The target is a DUF1033 domain-containing protein from Staphylococcaceae.

Target sequence: MYQVAVLKADYEGWWLFEGWQEKLTDVRRFSSEEAMLDYYWELVESMMENFHSYQTGKYDLMAFYNACELEYCEECEEDLQIYYTPICLKNDVFLEVRKNMNI

Starting minibinder: PSELERRVEALRRRLTYILQTLTLHSAKRGVREGAKKEGVDVAELKRSVMGFMMEHEEDFQAMIDVIVEEEVEEALRQ

Here is the predicted structure of the unmutated complex.
């Protein structure tokens, strides 16, 4: 079982901090890896058009954000940037999307 | 799994998240403050801090484990 989801957190999604599974939104399920990847890249392209900016990081993941979308963190004592990071899963486990599929 | 075991695991997960969050955002705050100083290469400072965090992840986890064990021992004494 394959999934695409958006990890919404006050950190870039590639850190996969404890409890990241509880921060998944917009979960979409697929029976094949090919269908999952087709949707994943469509989602990424859509998010590139709909968010102010993004950063690329570990696992070649892209963390999208809107500069004014902040949430206060009591532990940190500051307002934190909210990031939306699309990710893939296989059987509920994080699945790294390989860059070399297209290169 | 006993109720105590479930509570200990929940505590461990919460502390792990808090440490990860504080470490990352303290590091980001340090980069922002460093960027206000003349002559600082902000991109290089940012890469160095992120590399440090990734390199020391096991040390942070070990510290969390000690704290959880101490809290459980304290709770059992009461």
């Amino acid at each position: 079982m394959y999934q695409v989801a958006v990890l919404k957190a006050d950190y870039e999604g590639w850190w996969l901090f404890e409890g990241w599974q509880e921060k998944l939104t917009d979960v979409r399920r697929f029976s094949s890896e090919e269908a999952m990847l087709d949707y994943y890249w469509e989602l990424v392209e859509s998010m590139m058009e709909n968010f102010h900016s993004y950063q690329t990081g570990k696992y070649d993941l892209m963390a999208f954000y809107n500069a004014c979308e902040l949430e206060y963190c009591e532990e940190c004592e500051e307002d934190l940037q909210i990031y939306y990071t699309p990710i893939c899963l296989k059987n509920d486990v994080f699945l790294e999307v390989r860059k070399n599929m297209n290169i | 799994p006993s109720e105590l075991e479930r509570r200990v695991e929940a505590l461990r997960r919460r502390l792990t998240y808090i440490l990860q969050t504080l470490t990352l955002h303290s590091a980001k705050r340090g980069v922002r403050e460093g960027a206000k100083k003349e002559g600082v290469d902000v991109a290089e400072l940012k890469r160095s801090v992120m590399g440090f965090m990734m390199e020391h992840e096991e040390d942070f986890q070990a510290m969390i484990d000690v704290i959880v064990e101490e809290e459980v021992e304290e709770a059992l004494r009461q």

All structures and effects on binding described here are computed, not measured.

## Variant 1: Y17K

The starting design serves as the first template, the best design so far against which a variant is judged. Y17K replaces a tyrosine on binder helix 1 that grazes target D10, Y11, F17, E18 and K23. Predicted affinity decreases sharply, and no reliable complex emerges. Despite the acidic neighbors, this spot may suit a ring better than a flexible, charged chain.

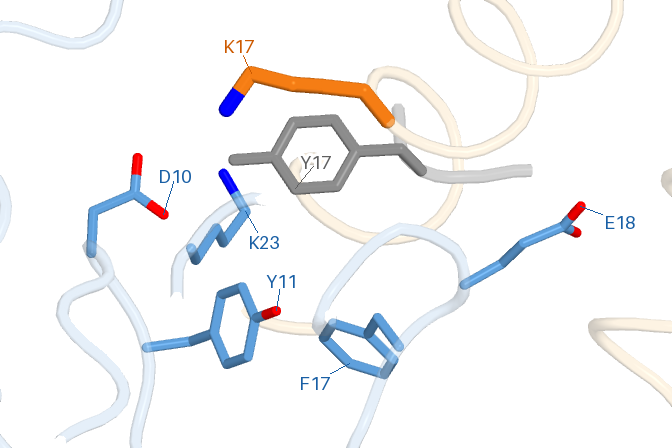
Y17K beside target D10, Y11, F17, E18 and K23, with the old side chain gray, the new one orange and target residues blue. Only one of the repeated predictions is pictured each time, with dashes for its possible hydrogen bonds; some don't hold up in repeat predictions, and the text doesn't count them.

## Variant 2: Y17H/Q20A

Y17H/Q20A changes the same tyrosine along with binder Q20, which rests on target F17 and hydrogen-bonds to the backbone of E18. The variant ranks far lower and cannot be placed with confidence. Alanine cannot form that side-chain hydrogen bond, though either replacement could be responsible.

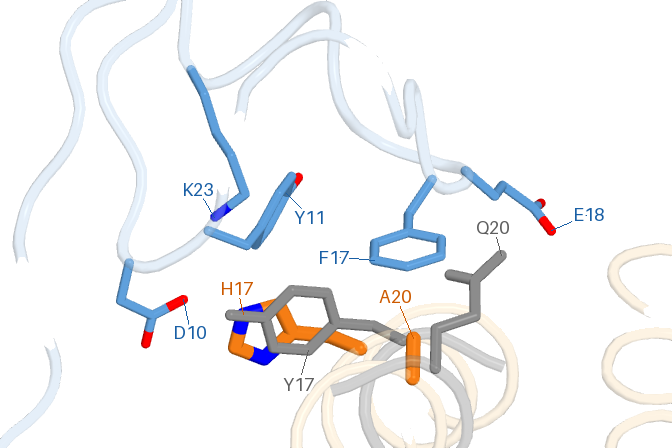
Y17H/Q20A with target D10, Y11, F17, E18 and K23.

## Variant 3: D59E

D59E lengthens an acidic side chain on helix 2 that has no lasting contact with the target. The result is a far better predicted binder and becomes the template. E59 also stays off the target. Elsewhere, binder R29 gains a hydrogen bond to the backbone of target C76, and binder M50 loses its packing against target W15. The effect may be indirect, as these shifts do not clearly explain its size.

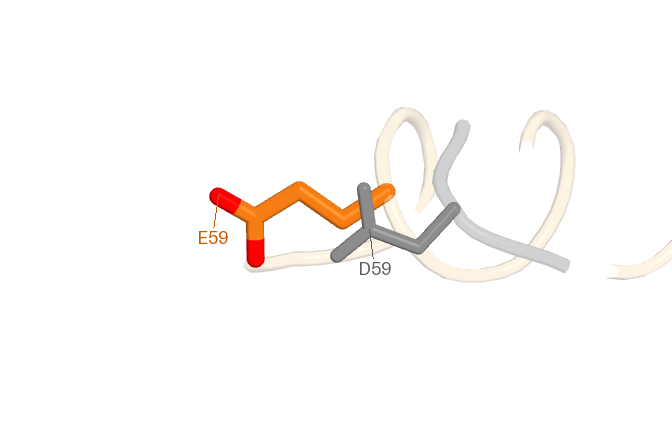
D59E, with the old binder laid onto the new pose and no target residue near enough to draw.

## Variant 4: M53V

On helix 2, M53V replaces a methionine that brushes target W15. This is expected to hurt badly, even though V53 packs against that tryptophan. Valine branches close to the backbone and is less favorable in helices, which may outweigh the added contact.

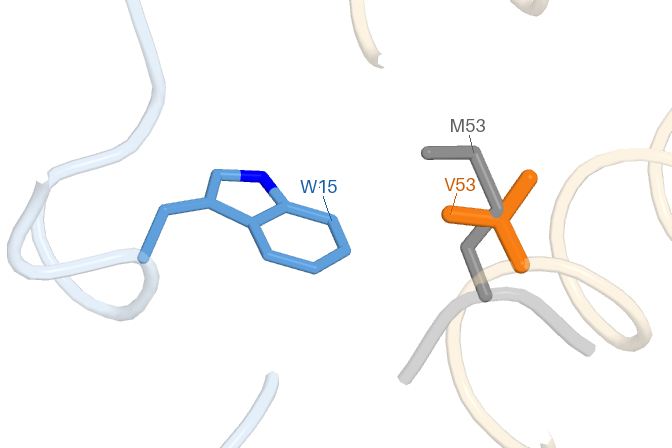
M53V next to target W15.

## Variant 5: E38Y

E38Y puts an aromatic ring in place of a helix 1 glutamate that makes no consistent target contact. Predicted affinity increases, and the replacement is carried forward. Y38 finds no steady partner either, so contacts do not explain the gain. Removing a negative charge might ease the approach to an acidic site.

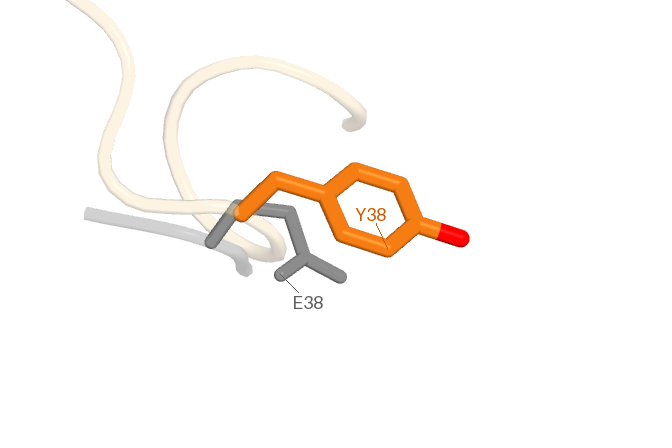
E38Y, with no target residue within drawing range.

## Variant 6: R14Y

R14Y replaces the helix 1 arginine that forms a salt bridge with target E75. The variant is a much poorer predicted binder, with no dependable bound structure. Tyrosine cannot supply the positive charge, and its rigid ring may also fit badly.

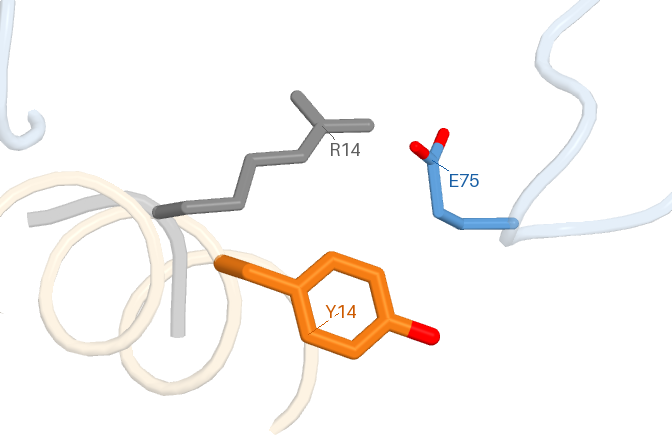
R14Y near target E75, with the variant laid onto the earlier design's pose.

## Variant 7: K46H/F60I

K46H/F60I alters helix 2, where K46 lightly touches target Q55 and F60 has no regular target partner. The pair ranks higher and joins D59E and E38Y in the template. Neither new residue keeps a contact with the target, leaving the gain unexplained and the contribution of each unknown.

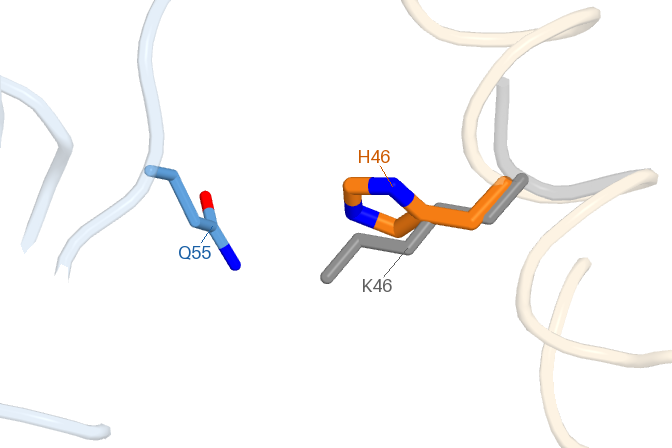
K46H with target Q55.

## Variant 8: M54I

In the template, helix 2 residue M54 lies against target W14 and W15, and M54I makes it shorter and branched. Predicted affinity is about the same, so the template stays. I54 packs against W15 only, and binder Y17 loses the packing it has on target F17 in this template. Nonpolar cover for W15 may be enough here.

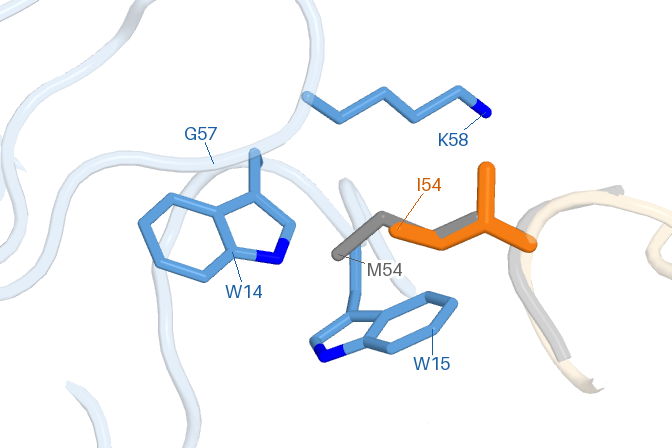
M54I among target W14, W15, G57 and K58.

## Variant 9: Y17P/H25R

Y17P/H25R replaces two helix 1 residues: Y17 leans on target F17, while H25 hydrogen-bonds to the backbone of target D10 and packs against C76 and L80. The variant ranks far lower, and its placement is uncertain. Proline probably disturbs the helix and arginine may not fit the histidine's niche, but the effects cannot be separated.

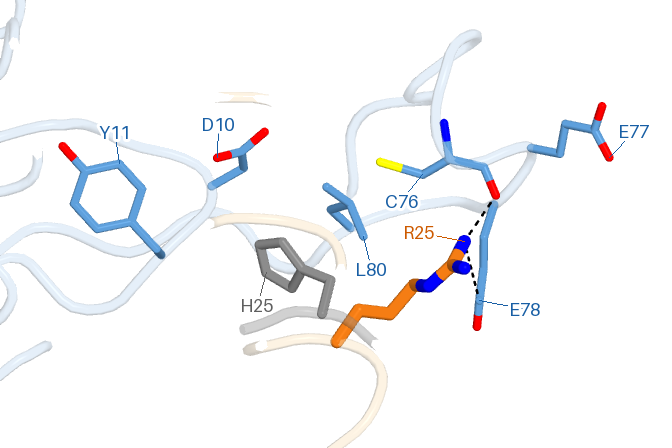
H25R with target D10, Y11, C76, E77, E78 and L80.

## Variant 10: K28I

K28I exchanges a helix 1 lysine, salt-bridged to target E12, for a hydrophobic residue. Predicted affinity decreases. I28 makes no stable target contact, which suggests that the charge pair is what makes this position useful.

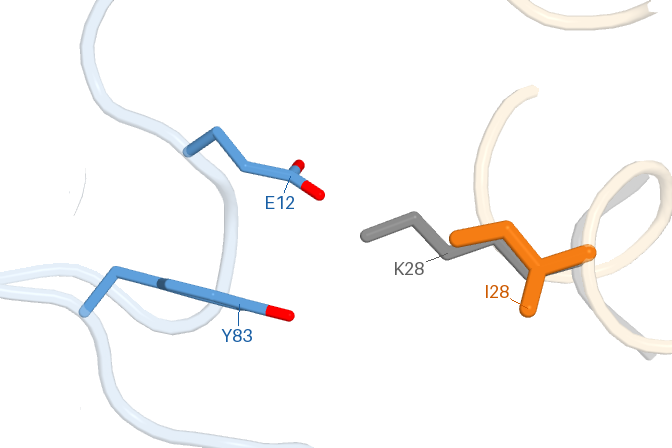
K28I near target E12 and Y83.

## Variant 11: M54F

M54F places a ring where the binder's methionine meets target W14 and W15. The variant ranks about level with the template and is not kept. F54 contacts both tryptophans and also target K58. Taken with M54I, this suggests that the position tolerates varied hydrophobic shapes without rewarding extra contact.

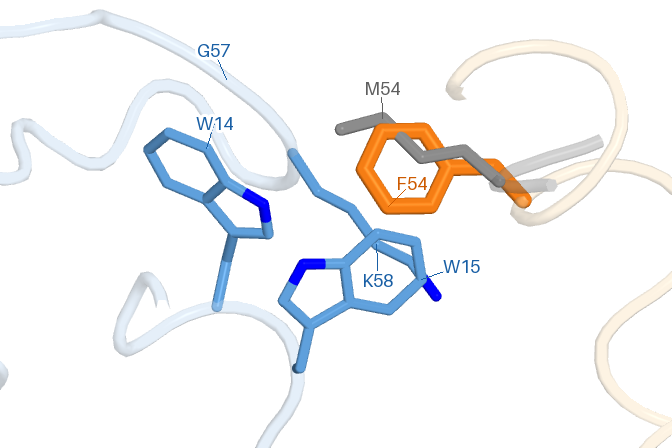
M54F among target W14, W15, G57 and K58.

## Variant 12: L24A

L24A trims a helix 1 leucine that sits against target W15 and F17. This makes a far poorer predicted binder. A24 still meets F17 but loses W15, and binder Y17 no longer packs against F17. Leucine's reach is probably needed to span the two aromatic rings.

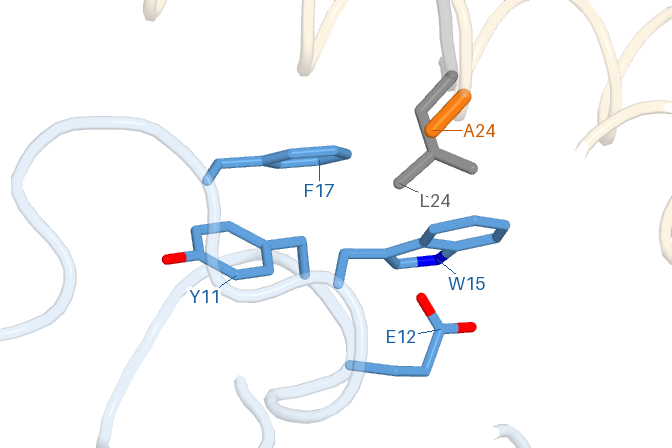
L24A with target Y11, E12, W15 and F17.

## Variant 13: Q20L/L24F

Q20L/L24F enlarges that leucine and makes position 20 nonpolar. Both old residues contact target F17, with Q20 also bonding to the E18 backbone. Predicted affinity decreases steeply, and no convincing complex forms. The lost hydrogen-bonding group, crowding by the new ring, or both could be the cause.

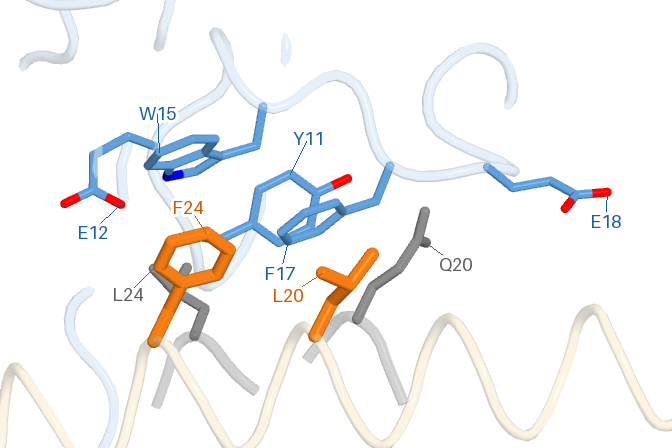
Q20L/L24F with target Y11, E12, W15, F17 and E18.

## Variant 14: R14T

R14T substitutes a small polar residue for the arginine paired with target E75. The replacement is expected to hurt. T14 holds no target contact, binder Y17 shifts from target F17 to K23, and binder T21 settles against F17. Both replacements of R14 remove its charge and rank lower, pointing to the salt bridge as the likely common cause.

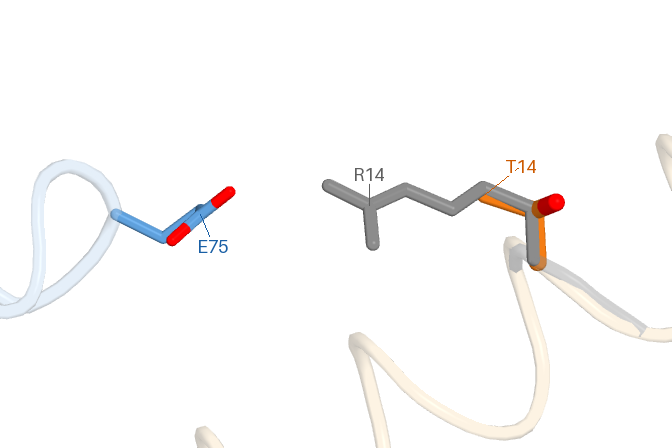
R14T beside target E75.

## Variant 15: K28T/R32K

K28T/R32K changes the helix 1 residues that form salt bridges with target E12 and E78, respectively. The variant ranks much lower. Neither new side chain engages the target steadily, and binder Y17 loses its packing on F17. Lysine preserves the charge at position 32 but may lack arginine's reach, although its share of the loss is unknown.

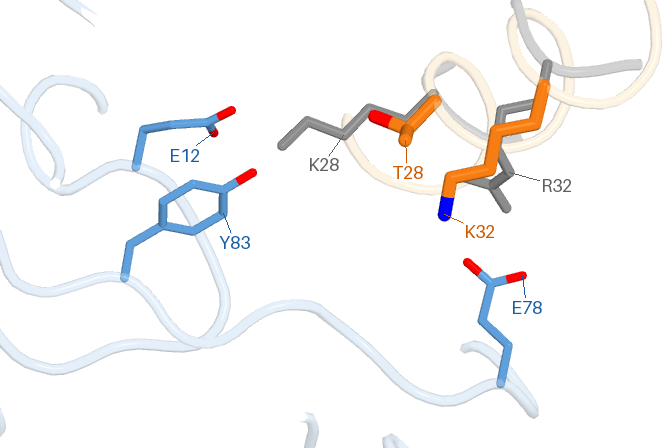
K28T/R32K with target E12, E78 and Y83.

## Variant 16: M50G/M53F

M50G/M53F replaces two helix 2 methionines beside target W15, which M50 skims and M53 now packs against. The outcome is a much poorer predicted binder. G50 and F53 repeat that pattern, so contacts offer no explanation. Glycine may loosen the helix, or phenylalanine may be too bulky.

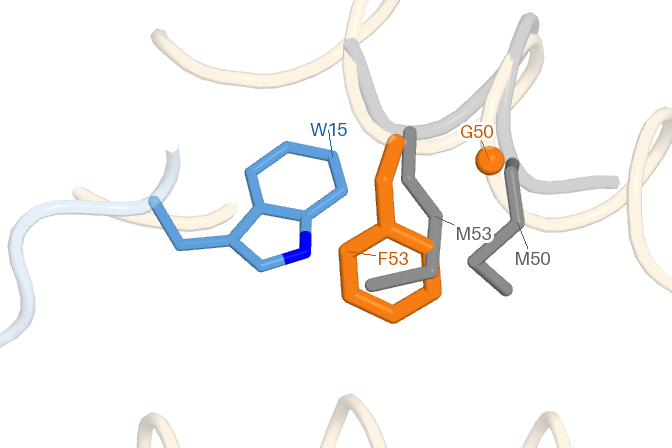
M50G/M53F around target W15.

## Variant 17: Y17I/R29K

Y17I/R29K changes the tyrosine resting on target F17 and a helix 1 arginine that only grazes target C76 and E78 in this template. Predicted affinity decreases. I17 packs against target E18 instead, K29 brushes E78, and the salt bridge from binder R14 to target E75 disappears. Losing that bridge and the aromatic contact may account for the drop, but neither replacement is tested alone.

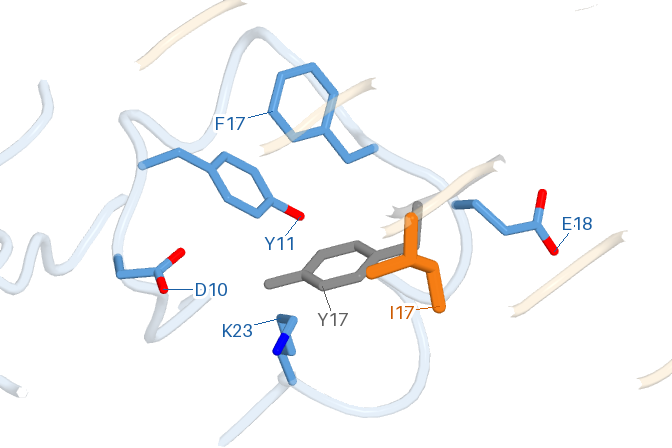
Y17I with target D10, Y11, F17, E18 and K23.

## Variant 18: R7E/T21I

On helix 1, R7E/T21I reverses a charge that has no steady target partner and replaces a threonine lightly touching target F17 and C76. Predicted affinity is essentially unchanged, and the template stands. E7 remains unpaired, while I21 packs against target Y11 and F17 and binder Y17 loses its hold on F17. One contact may simply offset another.

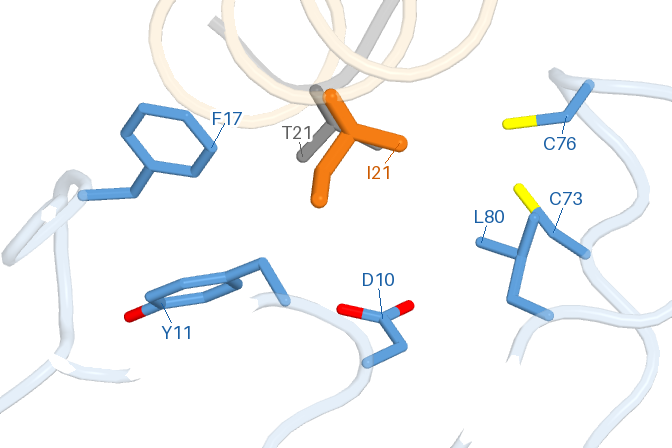
T21I with target D10, Y11, F17, C73, C76 and L80.

## The final template and what the target favors

The best design is variant 7, which carries E38Y/K46H/D59E/F60I. It ranks far higher than the start, and its interface is predicted with confidence.

Final sequence: PSELERRVEALRRRLTYILQTLTLHSAKRGVREGAKKYGVDVAELHRSVMGFMMEHEEEIQAMIDVIVEEEVEEALRQ

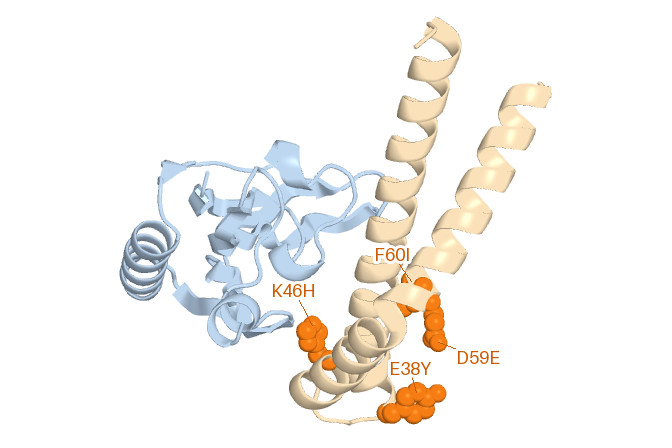
The final complex, with the target pale blue, the binder pale orange and side chains that differ from the start as orange spheres.

The predictions favor a binder that covers the target's aromatic W14, W15 and F17 with well-fitted side chains. On helix 1, that means leucine at 24 and tyrosine at 17. On helix 2, methionine is preferred at 53, while 54 accepts methionine, isoleucine or phenylalanine. Binder Q20 and H25 add hydrogen bonds to the target backbone at E18 and D10 and appear worth keeping, although they are changed only in pairs with other residues.

Around this patch, the predictions favor long, positive side chains facing the target's glutamates: R14 for E75, K28 for E12 and, less certainly, R32 for E78. They disfavor removing these charges, shrinking L24 or putting lysine at 17, and variants that bring proline or glycine into the contacting helices also fare poorly. All the predicted gains come from replacements with no steady target contact, so the favored approach is to preserve the contact face and vary the positions outside it.